# Fitting a minibinder to a charged site on a DUF4258 protein

How do you grip a surface where small hydrophobic patches lie among charged side chains? That was the problem posed by this bacterial DUF4258 domain-containing protein, whose site combined an arginine-rich helix, strands bearing both acidic and nonpolar residues, and a lysine-rich loop.

Here is the target: MTVKFSRNAKRRANLYKIPESTIERILAEFDLTDGEHEVIRNISGFKYPIKIVVSVKNDVITVITNYPLKKGRNK

And here is the starting 84-residue minibinder: MEEIREKLKEVLEIAERLKEQGFSSIFIKAQAEFIIEQLESDEFDKEEIRESLKDIRDYIYRFNANNEDMNKLKKIVEELLAML

The two are predicted to dock like this:
């Protein structure tokens, strides 16, 4: 399984300080079928859960974007 | 801000119609959803919202398609860029 990051995904990973290797490890925990997926995970050291949007085709996972879900914070 | 939310809802509806027509629309949907979640948060990054809109615009340009939904989408994205 090969993981690729879109330009937007790379920029946002850097912006929100989410290591690309961490995203790859999270995605490796799932047996993702071809198609579109949204993965939401709590990551140690982050205040908010992280949403990762991917498209899977022919054993290639393309990370479309990723960002914290600040709306998911309990108030 | 209600106008912006309404336009983003329309973007999502158009993205779904484009998917039914065989276009790859996940990128458009993902960016629109990012913007919506930004606008609903206590703190949002206006520059990132504009970047998402520019990314949608650039993506649409790559299709170079002359259909009604694609033209509507181009127009809505330009309107959103002008508002934000």

Every structure and binding effect here was computed rather than measured. Each step began from the current lead, and its changes were kept only if predicted binding improved.

## Step 1: E33D, E37N and D55N

On binder helix 2, E33 paired with target K51 near target E38, while E37 rested against target Y67 and L69. On helix 3, D55 engaged target R7, N8 and R11. Together, the changes increased predicted affinity, and this variant became the current lead.

Binder N37 hydrogen-bonded to the target backbone at P68 and K70, and binder K29 paired with target E38, although positions 33 and 55 lost their salt bridges. No single change could be credited.

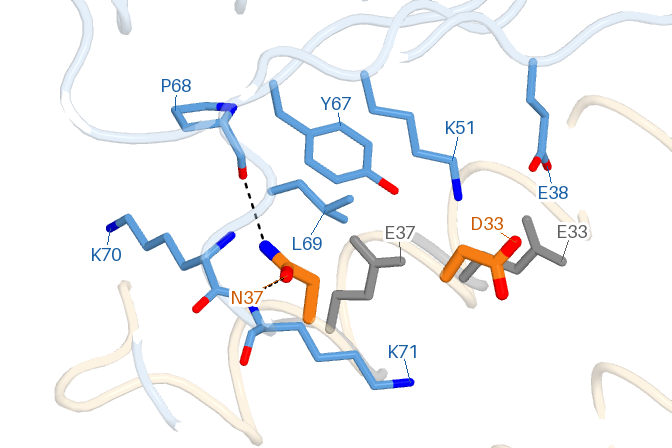
E37N and E33D, with old side chains gray and new ones orange, beside target E38, K51, P68 and K70 in blue. Throughout, dashed lines are the polar contacts of just the one model drawn; the description keeps to bonds found in a majority of the models.

## Step 2: I26Y and F34Q

On helix 2, I26 touched target E36 and V53, and F34 lay against target R12, Y16 and Y67. These changes were expected to lower affinity sharply.

Both new residues found hydrogen bonds, Y26 to target E38 and Q34 to target T65, but contact with target Y16 disappeared. The bonds probably repaid little of the lost hydrophobic fit.

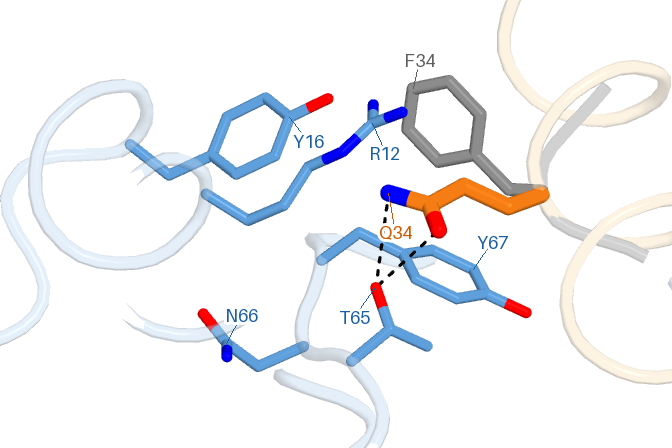
F34Q among target R12, Y16, T65 and Y67.

## Step 3: Q31F, N37H and E51Q

Binder Q31, on helix 2, hydrogen-bonded to target N8, N37 held the target's backbone, and E51, on helix 3, touched target R11. In this variant, modelled recognition was poorer than in the current lead.

Binder F31 leaned on target N8 and I64, while H37 kept the bond to target K70 but not P68. Burying polar N8 under a ring may have contributed.

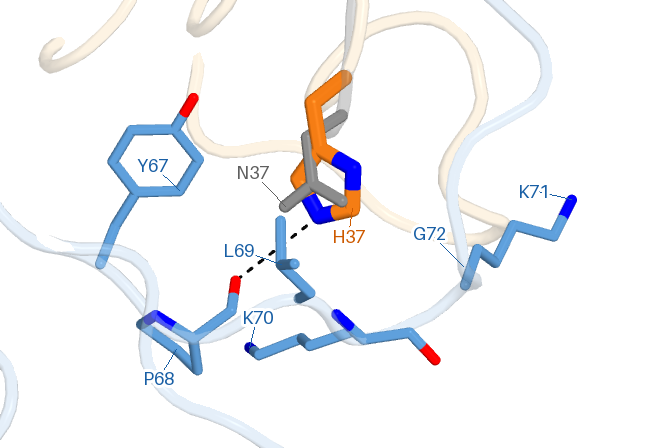
N37H beside target Y67, P68, L69 and K70.

## Step 4: Q31H and N37D

Again the changes fell on the binder residues that bonded to target N8, P68 and K70. Carrying both, the binder was predicted to bind like the current lead, which stayed.

Binder H31 still touched target N8, and D37 bonded to the target backbone at K70 and K71, apparently an even exchange.

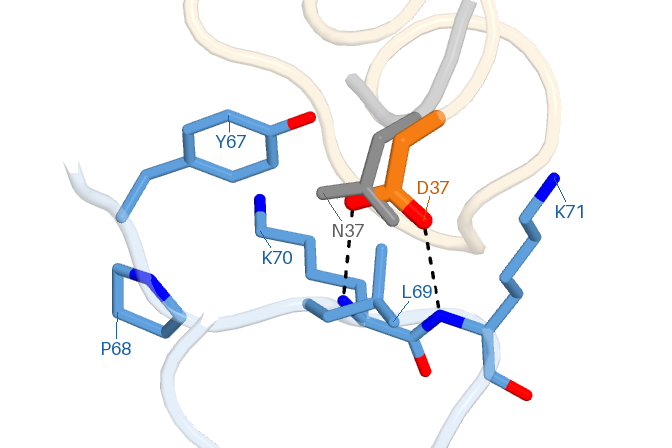
N37D along target residues Y67 to K71.

## Step 5: I26K, A30V and E40D

On helix 2, I26 and A30 both touched target V53, while E40 had no steady partner. Relative to the current lead, the changes made the computed interaction much weaker.

Binder K26 and D40 formed salt bridges with target E38 and K71, but binder K19 and K29 lost theirs. Lysine also left target V53, suggesting that charge was a poor substitute for nonpolar packing.

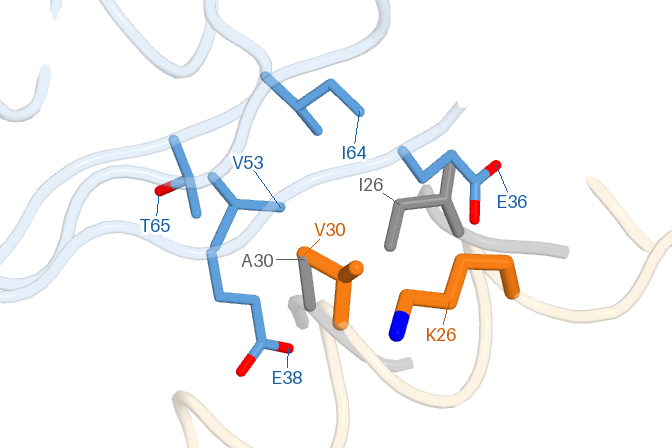
A30V and I26K near target E36, E38 and V53.

## Step 6: I26P, E40N and S52I

Binder I26 sat against the target's strands, E40 was free, and S52, on helix 3, hydrogen-bonded to target R12. The changes greatly decreased predicted affinity.

No reliable bound arrangement emerged. Proline may have disturbed helix 2, and isoleucine could not supply serine's hydrogen bond.

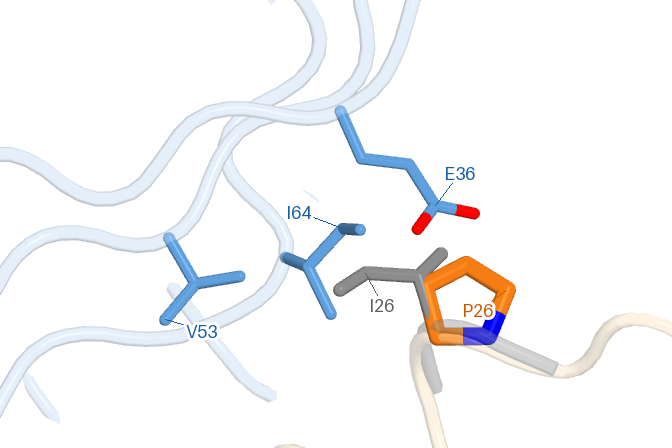
I26P with target E36, V53 and I64.

## Step 7: F34Y, Q38L and E40A

Binder F34 met target R12, Y16 and Y67, Q38 grazed target Y16, and E40 lacked a partner. These helix 2 changes were expected to lower affinity.

Binder Y34 kept its neighbours and hydrogen-bonded to target Y16, while A40 made a backbone bond with target K71. Binder S41 lost target K70, but the contacts did not clearly explain the decline.

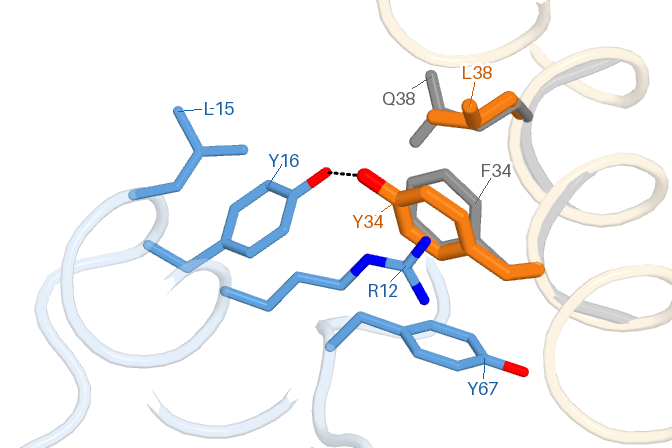
F34Y and Q38L near target R12, Y16 and Y67.

## Step 8: D42F and E48R

Binder loop residue D42 skimmed target R73 and N74. On helix 3, E48 paired with target R11 and R12 and touched L15. Modelled recognition roughly equalled that of the current lead, so neither change was kept.

Binder R48 faced a like charge, but binder E51 took over both salt bridges, which probably cushioned the reversal.

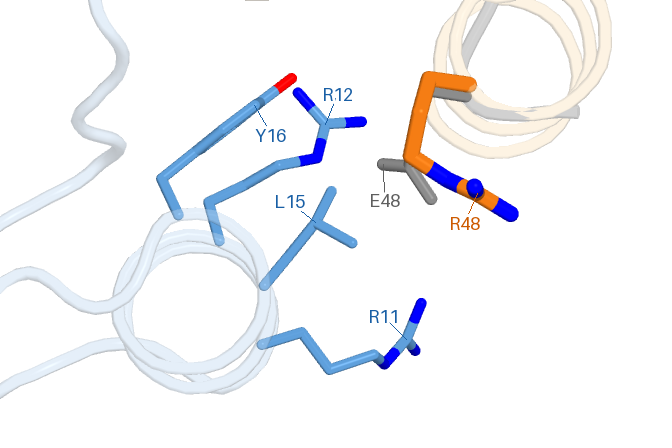
E48R facing target R11, R12 and L15.

## Step 9: N37E and K72E

Binder N37 bonded to the target's backbone, whereas K72, on helix 4, made no lasting contact. With these changes, the binder was predicted to bind about as well as the current lead.

Restored E37 traded the backbone bonds for a salt bridge with target K51 and a hydrogen bond to target Y67. This position seemed to have several workable polar solutions.

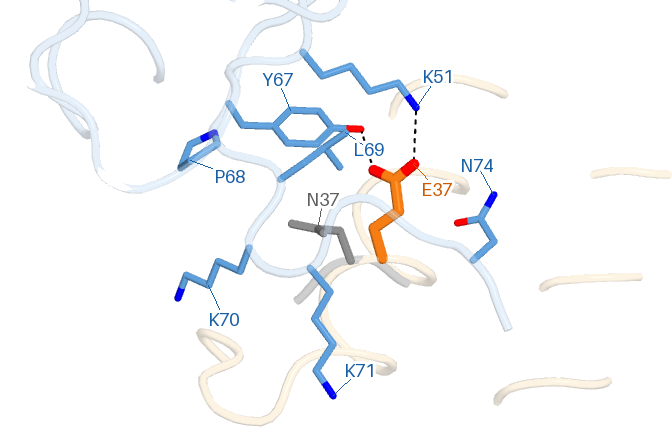
N37E beside target K51, Y67 and L69.

## Step 10: K19R and F34D

On helix 1, K19 paired with target E36, while binder F34 lay against the target's tyrosines. The changes made the computed interaction far weaker.

Binder R19 lost its partner. D34 paired with target R12 and bonded to target Y16, but stripping water from a carboxylate probably cost more than those bonds returned.

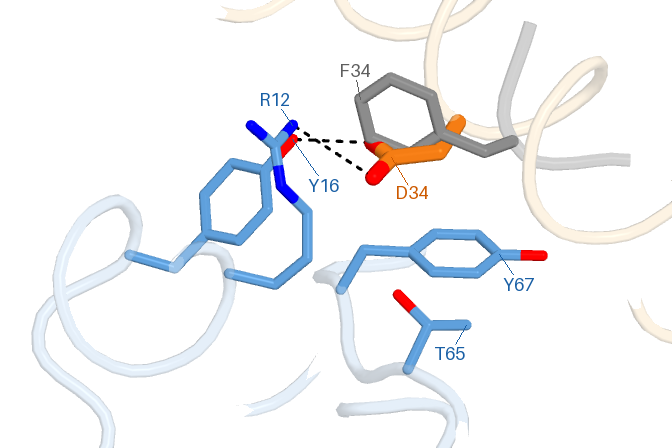
F34D amid target R12, Y16 and Y67.

## Step 11: F34N and S52D

Binder F34 and S52 both contacted target R12, one by packing and the other by hydrogen bonding. Replacing them decreased predicted affinity steeply.

The binder could not be placed with confidence. Losing the aromatic ring was a plausible cause, though S52D may have contributed.

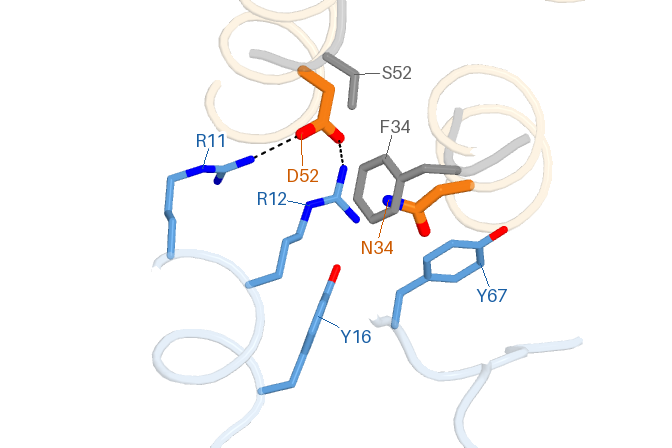
F34N and S52D with target R11, R12, Y16 and Y67.

## Step 12: A30M, N37W and S41Y

Binder A30 touched target V53, N37 held the target's backbone, and loop residue S41 met target K70. This trio was expected to lower affinity severely.

Binder M30 reached target I64 and T65 instead, W37 gave up the backbone bonds and met target Y16, and Y41 stayed on target K70. The added bulk may have unseated helix 2.

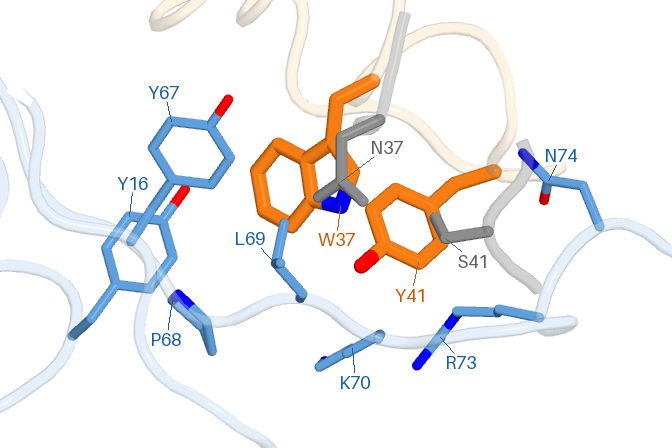
N37W and S41Y near target Y16, Y67 and K70.

## Step 13: S41Q, E48W and E51Q

Binder S41 touched target K70, and E48 and E51 faced the target's arginines. In this variant, predicted recognition was much poorer than in the current lead.

There was no trustworthy complex to inspect. Unlike step 8, this one removed both glutamates, perhaps leaving the arginines without a countercharge.

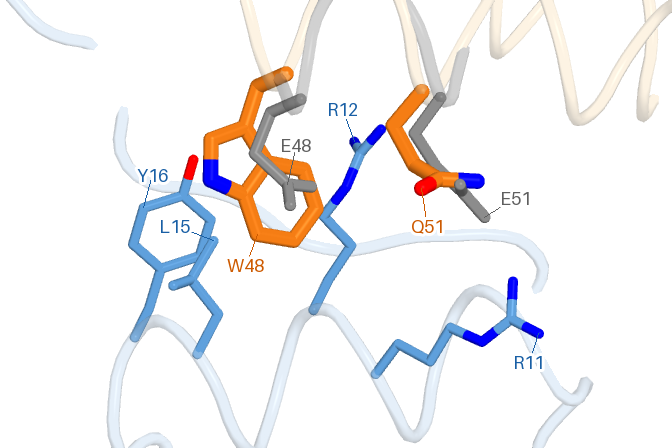
E48W and E51Q with target R11, R12 and L15.

## Step 14: I26N and A30N

Binder I26 and A30 together covered target V53. Carrying two asparagines there, the binder was predicted to bind far worse than the current lead.

Binder N26 hydrogen-bonded to target E36 but left V53, which binder N30 still touched. Amides probably suited that nonpolar patch badly.

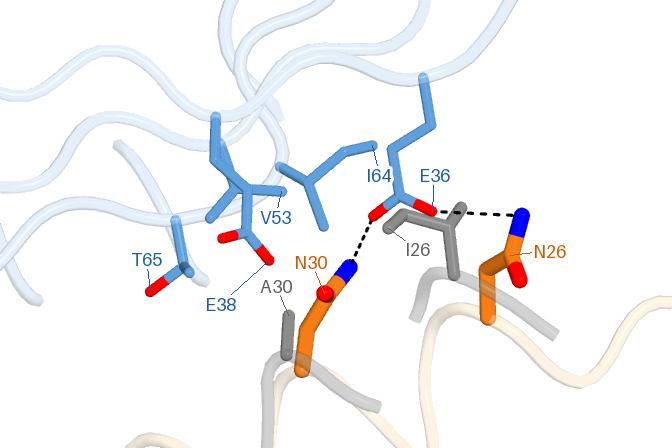
A30N and I26N beside target E36 and V53.

## Step 15: F27R and D33G

On helix 2, F27 only brushed target I64, and D33 sat near the like charge of target E38. The changes made the computed interaction neither stronger nor weaker.

Binder R27 and G33 made only glancing contacts. Relief of repulsion may have offset the lost bridge between binder K29 and target E38.

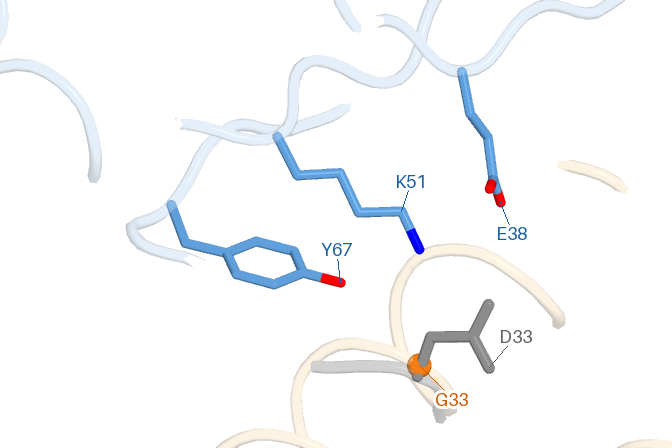
D33G near target E38, K51 and Y67.

## Step 16: Q31T, E40L and E51T

Binder Q31 bonded to target N8, E40 was unengaged, and E51 touched target R11. These changes did not appreciably alter predicted affinity.

Binder T31 lost contact, but L40 reached target G72 and binder F27 settled against target N8 and I64. The glutamine's hydrogen bond appeared replaceable.

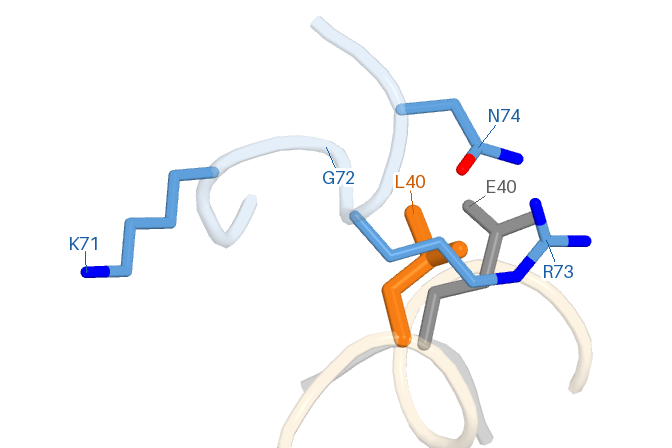
E40L beside target K71, G72 and R73.

## Step 17: I26H and E51N

Binder I26 lay against target E36 and V53, and E51 against target R11. The pair of changes was expected to lower affinity.

Binder H26 bonded to target E36 and the V54 backbone but lost V53, while N51 scarcely reached the arginines. Once more, polar bonds seemed not to replace hydrophobic contact.

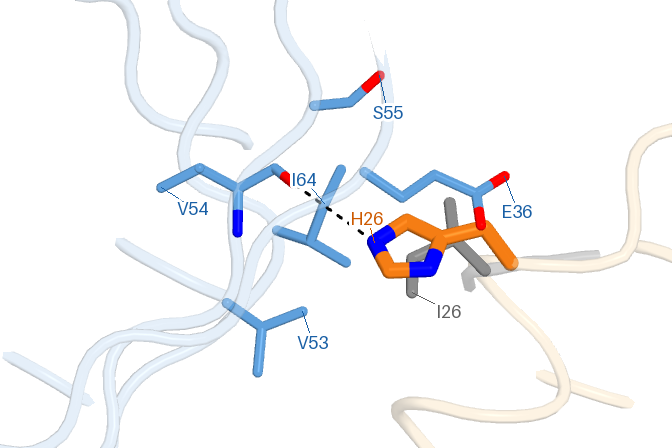
I26H near target E36, V53 and V54.

## Step 18: Q31R and D42E

Binder Q31 bonded to target N8, and D42 lightly touched target R73 and N74. Modelled recognition in this variant fell far below that of the current lead.

Neither new residue held a firm contact, and binder F34 and E51 lost target Y16 and R11, respectively. A long cation near the target's arginines may have been disruptive.

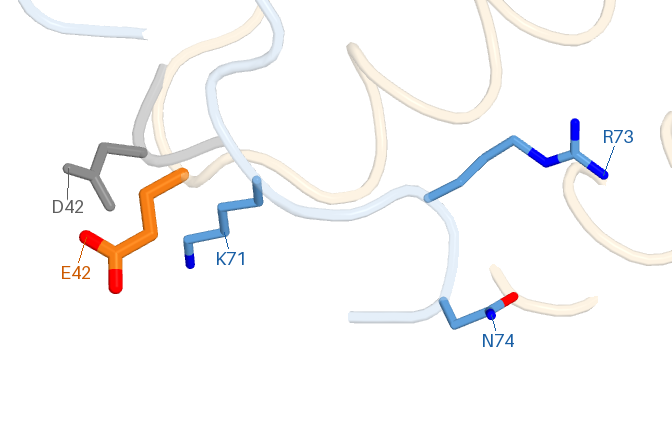
D42E with target K71, R73 and N74.

## Step 19: I26L and F27L

Binder I26 touched target E36 and V53, while F27 hardly reached target I64. Carrying two leucines, the binder was predicted to bind better, and it became the current lead.

Binder L26 kept both contacts and added target S55 and I64. L27 also settled on I64, and binder Q31 regained a bond to target R12. Leucine's shape probably fitted the strands better, though neither change was tested alone.

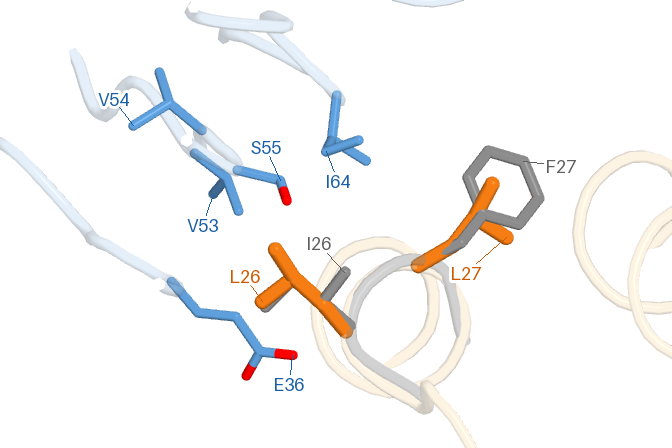
I26L and F27L against target E36, V53, S55 and I64.

## What this target wants

The best design carried I26L, F27L, E33D, E37N and D55N: MEEIREKLKEVLEIAERLKEQGFSSLLIKAQADFIINQLESDEFDKEEIRESLKNIRDYIYRFNANNEDMNKLKKIVEELLAML

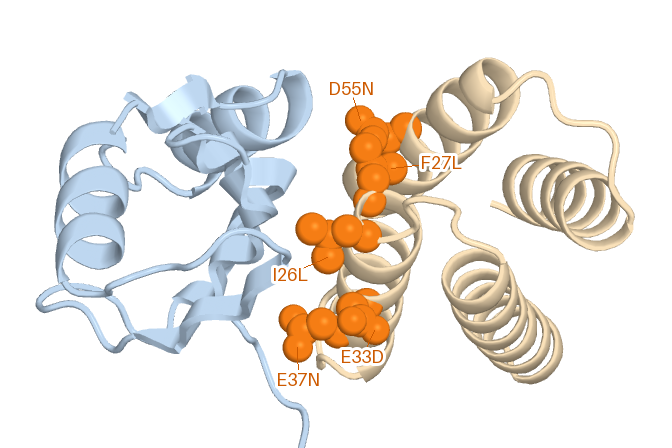
The final complex, with the target pale blue, the binder pale orange and side chains that differ from the start as orange spheres.

So what should you take away? Changes always came in groups, so each preference is an inference. The predictions favored a nonpolar face on binder helix 2: leucines at 26 and 27 and a small alanine at 30 over target V53 and I64, with phenylalanine at 34 against target R12 and Y67.

Around that face, they favored asparagine or an acid at binder position 37, serine at 52, and at least one glutamate at 48 or 51 facing the target's arginines. They disfavored polar residues or proline at 26, polar replacements at 34, added bulk at 30, rings at 37, and arginine or phenylalanine at 31. Above all, they favored keeping hydrophobic contact over trading it for an extra hydrogen bond or salt bridge.